A binder for this site has to satisfy two kinds of chemistry at once. The target, a type II secretion system F family protein from Pseudomonas aeruginosa, presents helices and loops where nonpolar side chains lie among charged and amide groups. Covering the former risks burying the latter without a partner.

Target sequence: MGGFWEQLQFAFYSKQFGRKERLQFYESMSTLLENGVPLKDAVAEVHKIFAHEGQHPFHPVAIASREALMGLSNGKRLATAMALYLPAQERALIEAGEMSGNLVQAMGDAVSLVEAQARIRATIWQALLYPSALYLPAQERALIEAGEMS

Starting binder, a 68-residue minibinder: SRRERLEIQLQLYERAAEYHLKKIKKKKKKKKKGDDDDDDDDDIEEFLEFVDKNQPRMNELRQELASS

Folding the sequences together gives this model.
């Protein structure tokens, strides 16, 4: 009965927890964990910061942090508690770091992965644009010469 | 925005500092008569290490936020 509504809610909120929000979460968690704050307390502080002490309870980072805190309180690993919010590769990095006791490194690796994937997508998009532009008239050649100086 | 990112970074450091201070304050309230002095010293040392490590960056953030 409640499982259908929960799945719809997770699909909606997990879609709002995008690349920018994941980076905010990983960077915030890395800062707190690196400076000695235990995992559960760190998640609670991230939730408080992004909820602005309750003024913005539906901020995507605040919602994801609340779900993570609930899962941790029920004895789940962080990666499991956030399974609907994290892409598979990032979730695997977090799980490995949690099992090895090095979540600070895992959060940093997740940030690097997200940033590398963004650069790859931008490169692929440019490659699709540049080949298409090569089959256009003279104005295409001028544009390509300006862009290829990078 | 860049200002918002800097504000969040400063808040994170401040929350970490508060965690260390709360830990120290909780042990003082327990009023254990002389038996746990070594444990209190460890928490104080951790806080001082946090300050030594992070005070320069926190001051830099405060200065940038005040000037923008």
């Amino acid at each position: 009965m409640g499982g259908f509504w929960e799945q719809l809610q997770f699909a909606f909120y997990s879609k709002q927890f995008g690349r920018k929000e994941r980076l905010q979460f990983y960077e915030s968690m890395s800062t707190l964990l690196e400076n000695g704050v235990p995992l559960k307390d760190a998640v609670a502080e991230v939730h408080k910061i992004f909820a602005h002490e309750g003024q913005h309870p539906f901020h995507p980072v605040a919602i994801a942090s609340r779900e993570a805190l609930m899962g941790l309180s029920n004895g789940k690993r962080l990666a499991t508690a956030m399974a609907l919010y994290l892409p598979a590769q990032e979730r695997a990095l977090i799980e490995a770091g949690e099992m090895s006791g090095n979540l600070v490194q895992a959060m940093g690796d997740a940030v690097s992965l997200v940033e590398a994937q963004a650069r790859i997508r931008a490169t692929i998009w440019q490659a699709l644009l540049y080949p298409s532009a090569l089959y256009l008239p003279a104005q295409e050649r001028a544009l390509i010469e300006a862009g290829e100086m990078s | 925005s860049r200002r918002e990112r800097l504000e969040i970074q400063l808040q994170l450091y401040e929350r970490a500092a508060e965690y260390h201070l709360k830990k120290i304050k909780k042990k003082k309230k327990k009023k254990k008569k002389g038996d746990d002095d070594d444990d209190d010293d460890d928490d104080i040392e951790e806080f001082l290490e946090f300050v030594d490590k992070n005070q320069p960056r926190m001051n830099e953030l405060r200065q940038e936020l005040a000037s923008s």

All structures and effects on binding here come from a model, and experiments might show otherwise. Each variant is compared with the parent sequence, meaning the best design so far. Residues belong to the binder unless labelled as the target's.

What happens with Q11N, R15E, Y19T and F50I? In the first helix, Q11 rests on target I49, R15 pairs with target E45 and E53, and Y19 covers the target's G36–P38 loop. F50, in the second helix, lies against target N35.

Prediction: The variant is strongly deleterious and is dropped. No reliable binding pose emerges. Placing an acid beside target glutamates while shrinking both aromatic residues could explain this, though the effects cannot be separated.

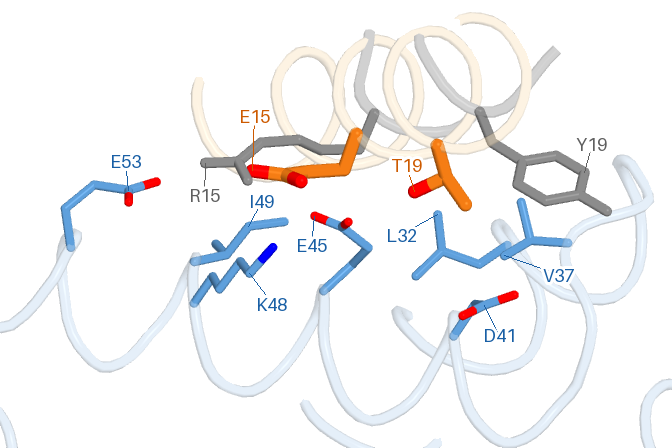
R15E and Y19T overlaid on the parent's pose near target V37, E45 and E53, with old side chains gray, new ones orange and target residues blue. In every panel, a dashed line is a polar contact in that particular model; some don't hold up in repeat predictions, and the text doesn't count them.

How do A17R and K22R fare? Both first-helix positions lack a lasting target contact.

Prediction: The pair outperforms the parent by a wide margin in silico and enters the parent sequence. R22 forms a salt bridge with target E45, while R17 stays unengaged. Arginine's broad guanidinium group may meet the carboxylate more readily than lysine does, but a contribution from R17 remains possible.

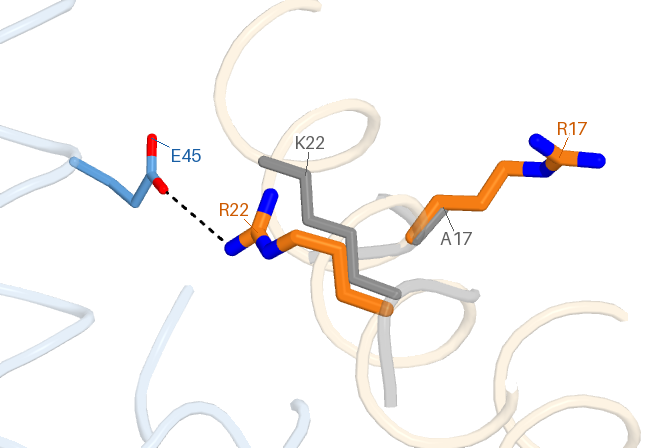
K22R and A17R, shown with target E45.

What about R2Y in the first helix, with D35G and D37G in the binder's loop? None of the original residues holds on to the target.

Prediction: The effect is neutral, and the parent stays. The replacements make no lasting contacts either, which suggests some tolerance at these positions.

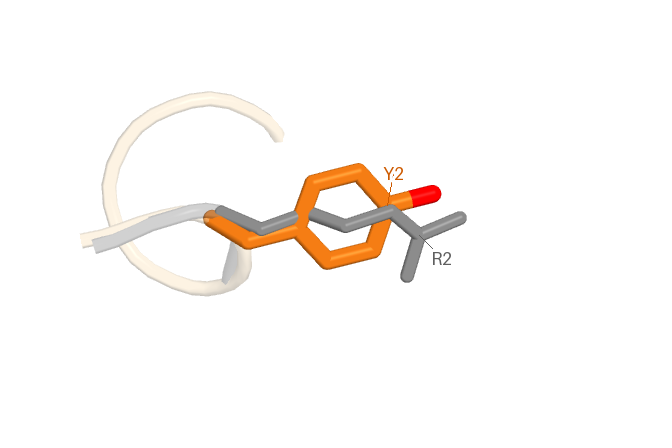
R2Y, with no target residue near enough to draw.

What follows from Q11M, H20N and R22Q? Q11 touches target I49, H20 hydrogen-bonds to the backbone of target N35, and R22 pairs with target E45.

Prediction: This variant falls far short in silico and is set aside. M11 and N20 preserve their predecessors' contacts, and Y19 picks up target G36, but uncharged Q22 lets go of target E45. That lost salt bridge is a plausible contributor, although retained contacts may also fit less well.

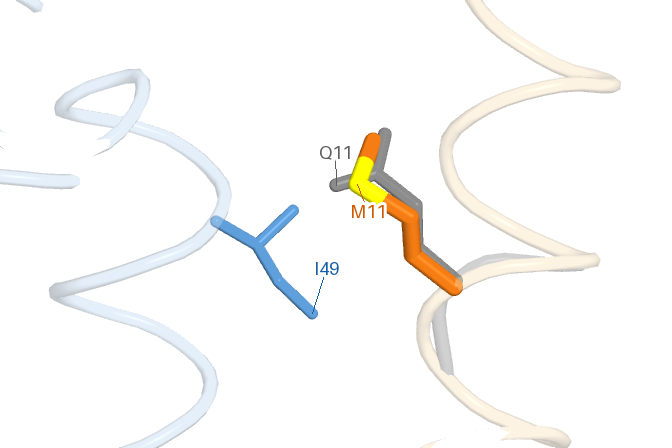
Q11M beside target I49.

How does the binder respond to Y13P and N54H? Y13 lies on target T31, and N54, in the second helix, hydrogen-bonds to target N35.

Prediction: The combination is highly deleterious and is not kept. The model finds no dependable pose. Proline lacks the backbone NH that a helix needs and may distort this one, while histidine may not reproduce asparagine's hydrogen-bond geometry.

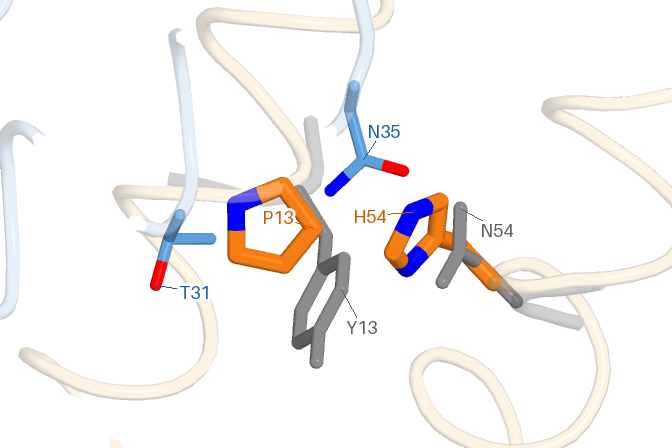
Y13P and N54H superimposed on the parent's pose, with target T31 and N35.

What do Q11A and P56H do? Q11 sits against target I49, whereas P56, in the second helix, has no regular partner.

Prediction: The variant underperforms in silico, so the parent remains. A11 still meets target I49 and H56 engages nothing, but the K53 salt bridge to target E34 and the N54 hydrogen bond to target N35 disappear. The second helix may have shifted, though either substitution could be responsible.

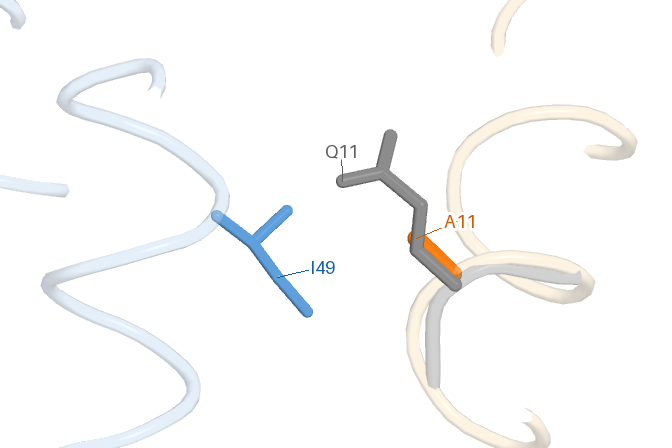
Q11A next to target I49.

Where do Y13L, K27N and N59D lead? Of the original residues, only Y13 has a persistent contact, with target T31.

Prediction: The set is neutral and is not adopted. L13 merely grazes target T31 and N35, and the other replacements stay clear. An aromatic ring at position 13 therefore seems dispensable.

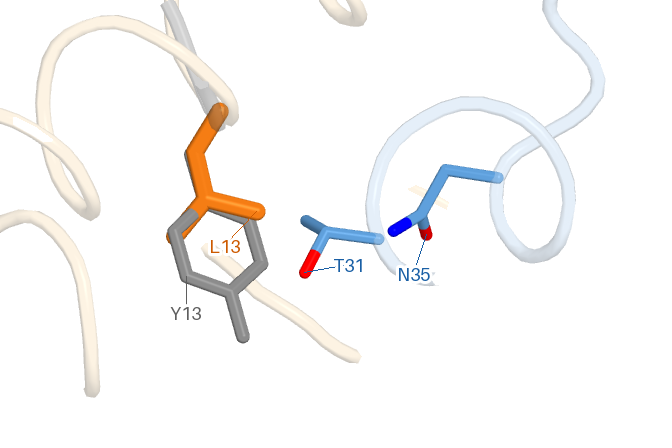
Y13L with target T31 and N35.

What is the effect of L12S, H20L and N54T? L12 nestles among target S28, T31, L32 and I49, while H20 and N54 both hydrogen-bond to target N35.

Prediction: A large deleterious effect rules this variant out. It has no convincing pose. Serine probably leaves a gap at position 12, leucine's side chain cannot hydrogen-bond, and threonine may be too short to replace N54.

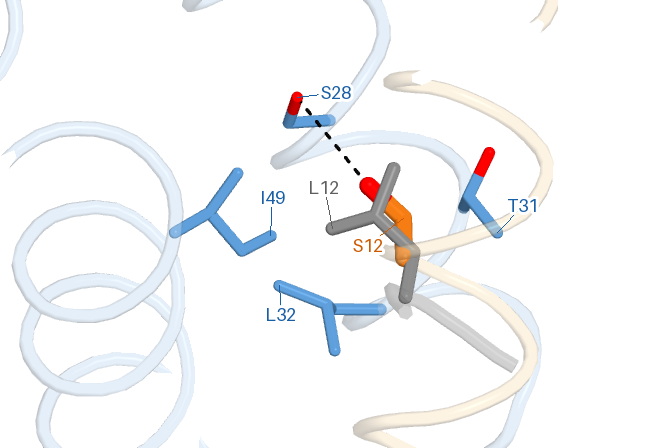
L12S among target S28, T31, L32 and I49.

How do Y13K and N54D compare with the parent? They replace the ring on target T31 and the amide bonded to target N35.

Prediction: They underperform badly in silico and are discarded. Both new residues only brush the target, and K53 loses target E34. Elsewhere, R5 pairs with target E27, Q9 hydrogen-bonds to target T31, Y19 reaches target D41, and R15 escapes the like charge of target K48. These gains evidently do not compensate. Aspartate cannot donate a hydrogen bond as asparagine can, which may matter, though K13 could share the blame.

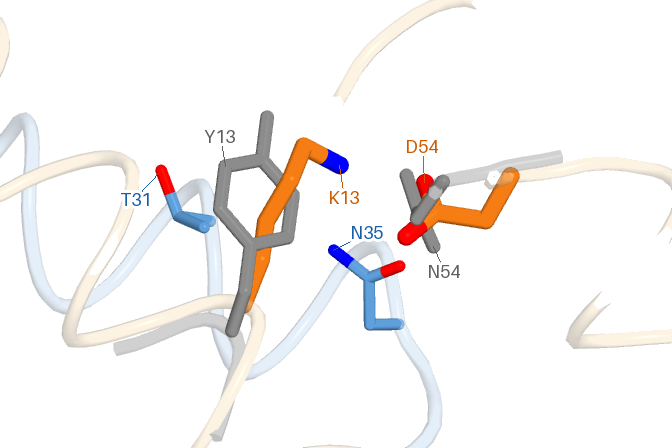
Y13K and N54D near target T31 and N35.

What comes of R2Y, R5K and K23M? All lie in the first helix, without stable target contacts in the parent.

Prediction: The combination is beneficial and becomes the parent sequence. K5 lightly touches target E27, while Y2 and M23 remain unengaged. A16 now packs against target N35 and F50 against target G36, but R22 and K53 lose their salt bridges. A subtle reseating on the target's loop may be the reason, although the contacts do not identify which substitution helps.

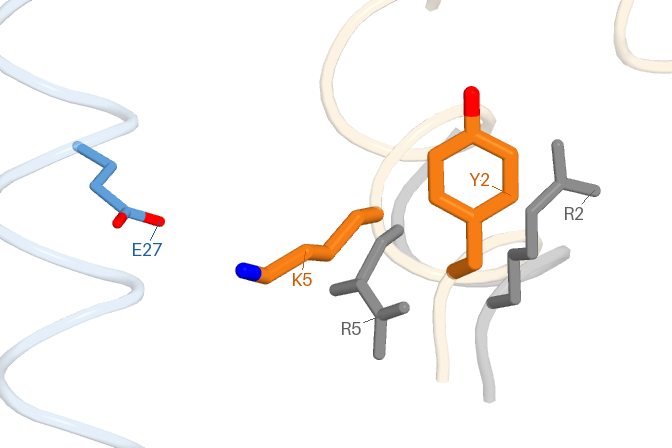
R5K and R2Y, shown with target E27.

What if Y19F, R22Y and N54A are combined? Y19 covers target V37 and P38, R22 now only skims target E45, and N54 bonds to target N35.

Prediction: This is severely deleterious, leaving the parent in place. No trustworthy pose is found. Removing a hydroxyl, a positive charge and an amide together probably strips away too much polar complementarity.

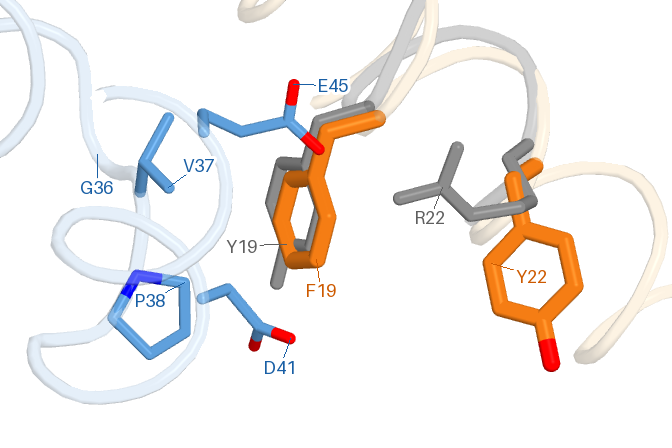
Y19F and R22Y with target G36, V37, P38, D41 and E45.

How do E4D, F50W and N54F perform? E4, early in the first helix, has marginal contact with target K20 and Q24. F50 rests on target N35 and G36, and N54 hydrogen-bonds to target N35.

Prediction: The variant trails the parent in silico and is not retained. D4 loses touch with the target. W50 hydrogen-bonds to target N35 but no longer covers target G36, F54 lies on target E34 and N35, and Y13 also reaches target N35. Crowding this polar patch with rings may be a poor trade for asparagine.

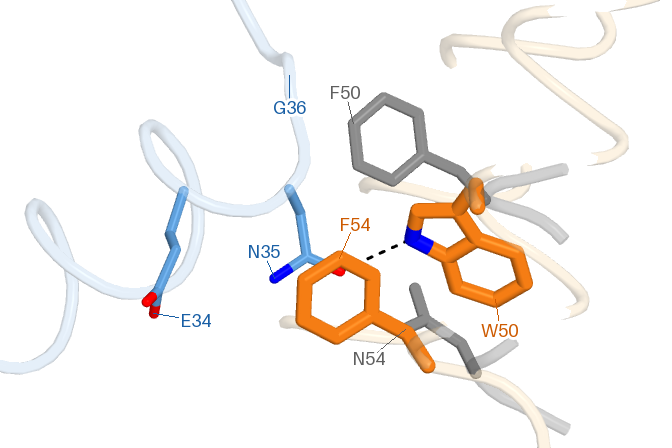
F50W and N54F around target E34, N35 and G36.

What results from Y19F and D42Q? Y19 lies over target V37 and P38, and D42, in the second helix, has no steady partner.

Prediction: The pair is deleterious and is left behind. F19 keeps those contacts and adds target D41, while Q42 stays unengaged. The R22 and K53 salt bridges return, but A16 loses target N35 and F50 loses target G36. Tyrosine's hydroxyl may suit the neighborhood of an aspartate better than a bare ring does, although D42Q could also contribute.

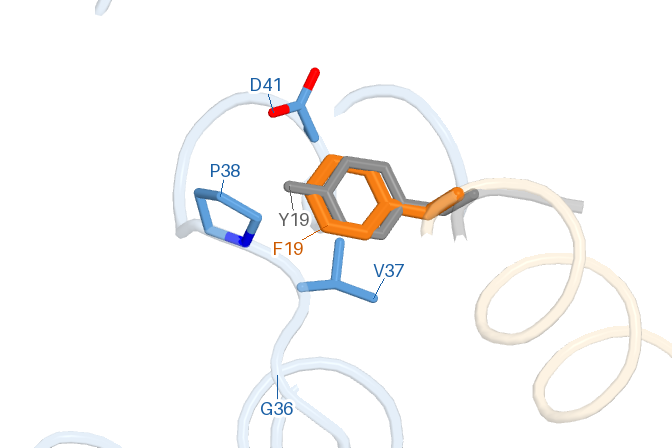
Y19F with target G36, V37, P38 and D41.

What happens with L12R, L48Q, D52A and E64L? L12 contacts target S28, T31, L32 and I49, while the other positions, in the second helix, have no lasting contacts.

Prediction: The variant outperforms in silico, and all four substitutions join the parent sequence. R12 gives up target L32 but keeps the other packing, adding a salt bridge to target E27 and a hydrogen bond to target S28. Its hydrocarbon stem seems to stand in for leucine while its charged tip reaches polar partners. In addition, E4 pairs with target K20, R22 regains target E45, and Y19 meets target D41. The second-helix replacements remain off the target, but indirect help from them cannot be excluded.

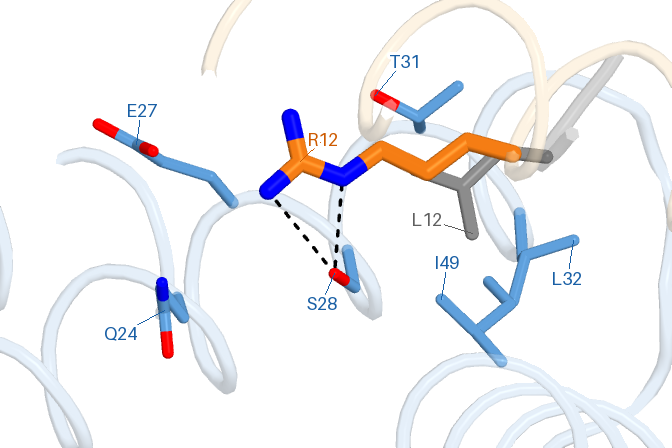
L12R among target Q24, E27, S28, T31, L32 and I49.

What about R15P, Y19E, R22E and F47Y? Both arginines pair with target E45, Y19 spans target V37, P38 and D41, and second-helix F47 grazes target G36.

Prediction: The outcome is strongly deleterious, and the parent stands. The model cannot place the binder with confidence. The new glutamates probably repel target D41 and E45, and proline may disrupt the helix.

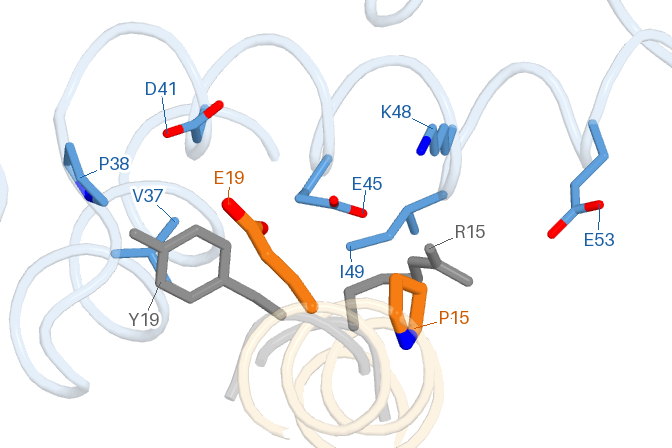
R15P and Y19E overlaid on the parent's pose near target V37, P38, D41, E45 and I49.

How do H20N, F47L and N54T fare together? H20 and N54 hydrogen-bond to target N35, and F47 lies at the edge of target G36.

Prediction: They underperform sharply in silico and are not carried forward. No pose is well supported. Shortening side chains on both helices may loosen their hold around target N35, even though asparagine at position 20 kept its hydrogen bond in an earlier variant.

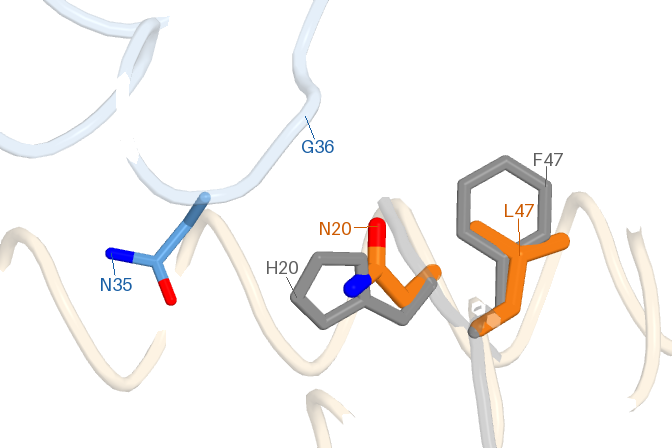
H20N and F47L superimposed on the parent's pose, with target N35 and G36.

What do A16L and F50T bring? A16 packs against target N35, and F50 covers target N35 and G36.

Prediction: These substitutions are deleterious, so the parent is unchanged. L16 extends to target L32 and Y19 gains a hydrogen bond to target D41, but T50 makes only glancing contact with target N35. Losing the ring may outweigh those gains, or leucine may crowd a spot suited to alanine.

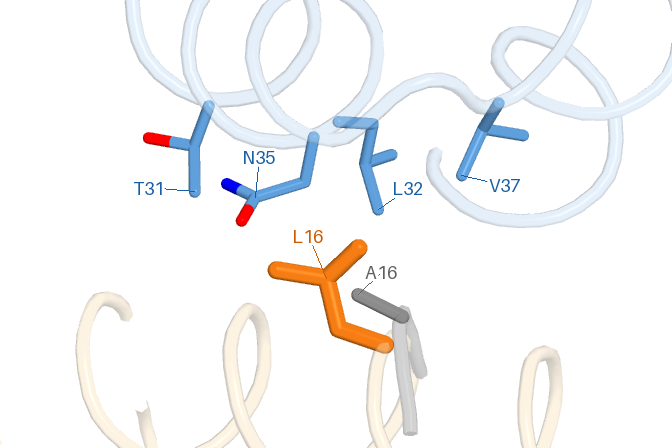
A16L with target T31, L32, N35 and V37.

What follows from E4S, Q9M and R15P? E4 pairs with target K20, and Q9 skims target T31. R15 packs on target I49 and pairs with target E45, close to the like charge of target K48.

Prediction: The variant lags far behind in silico and is dropped. No credible pose remains. Salt bridges are removed and proline enters the main binding helix, which probably outweighs any relief from repulsion.

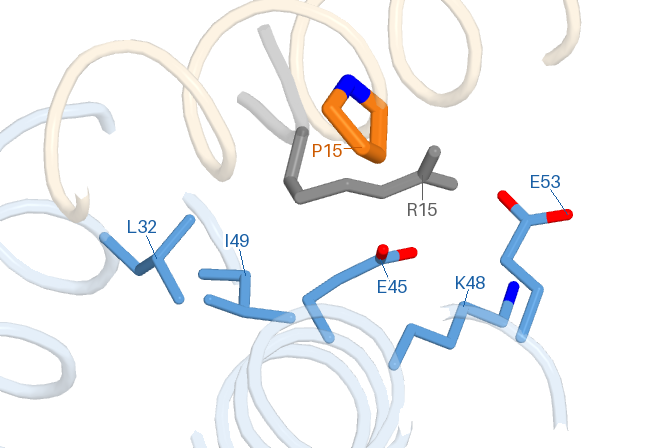
R15P near target L32, E45, K48, I49 and E53.

The best design overall carries R2Y, R5K, L12R, A17R, K22R, K23M, L48Q, D52A and E64L. It far outperforms the starting binder in silico, with a confidently modelled interface.

Final sequence: SYREKLEIQLQRYERAREYHLRMIKKKKKKKKKGDDDDDDDDDIEEFQEFVAKNQPRMNELRQLLASS

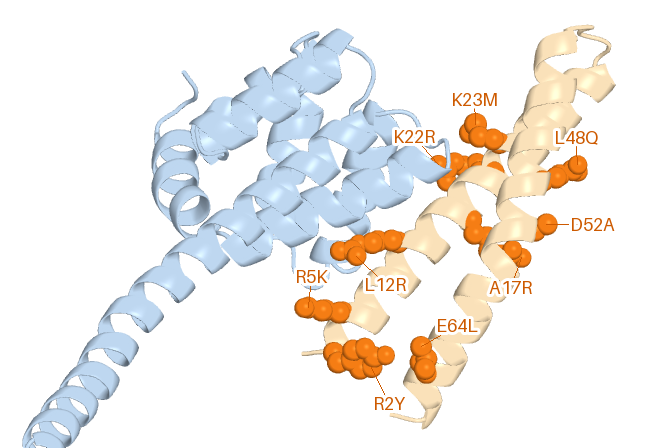
The final complex, with the target pale blue, the binder pale orange and side chains that differ from the start as orange spheres.

The predictions favor an unbroken first helix that combines packing with matched charges. Position 12 suits a long side chain, with arginine both covering target T31 and I49 and reaching target E27 and S28. Arginines at 15 and 22 complement target E45, and E4 complements target K20. I8 covers target F50 and Q11 rests on target I49, while position 13 appears to accept leucine as well as tyrosine.

Around target N35 and the adjoining loop, the model prefers hydrogen bonds from H20 and N54, a small A16, and the rings of Y19 and binder F50. Every variant that replaces N54 or Y19 underperforms, though always with other substitutions present, so individual assignments remain inferences. The predictions argue against proline in the first helix, acids facing target D41 and E45, a small polar residue at position 12, and added bulk at the expense of the hydrogen bonds to target N35.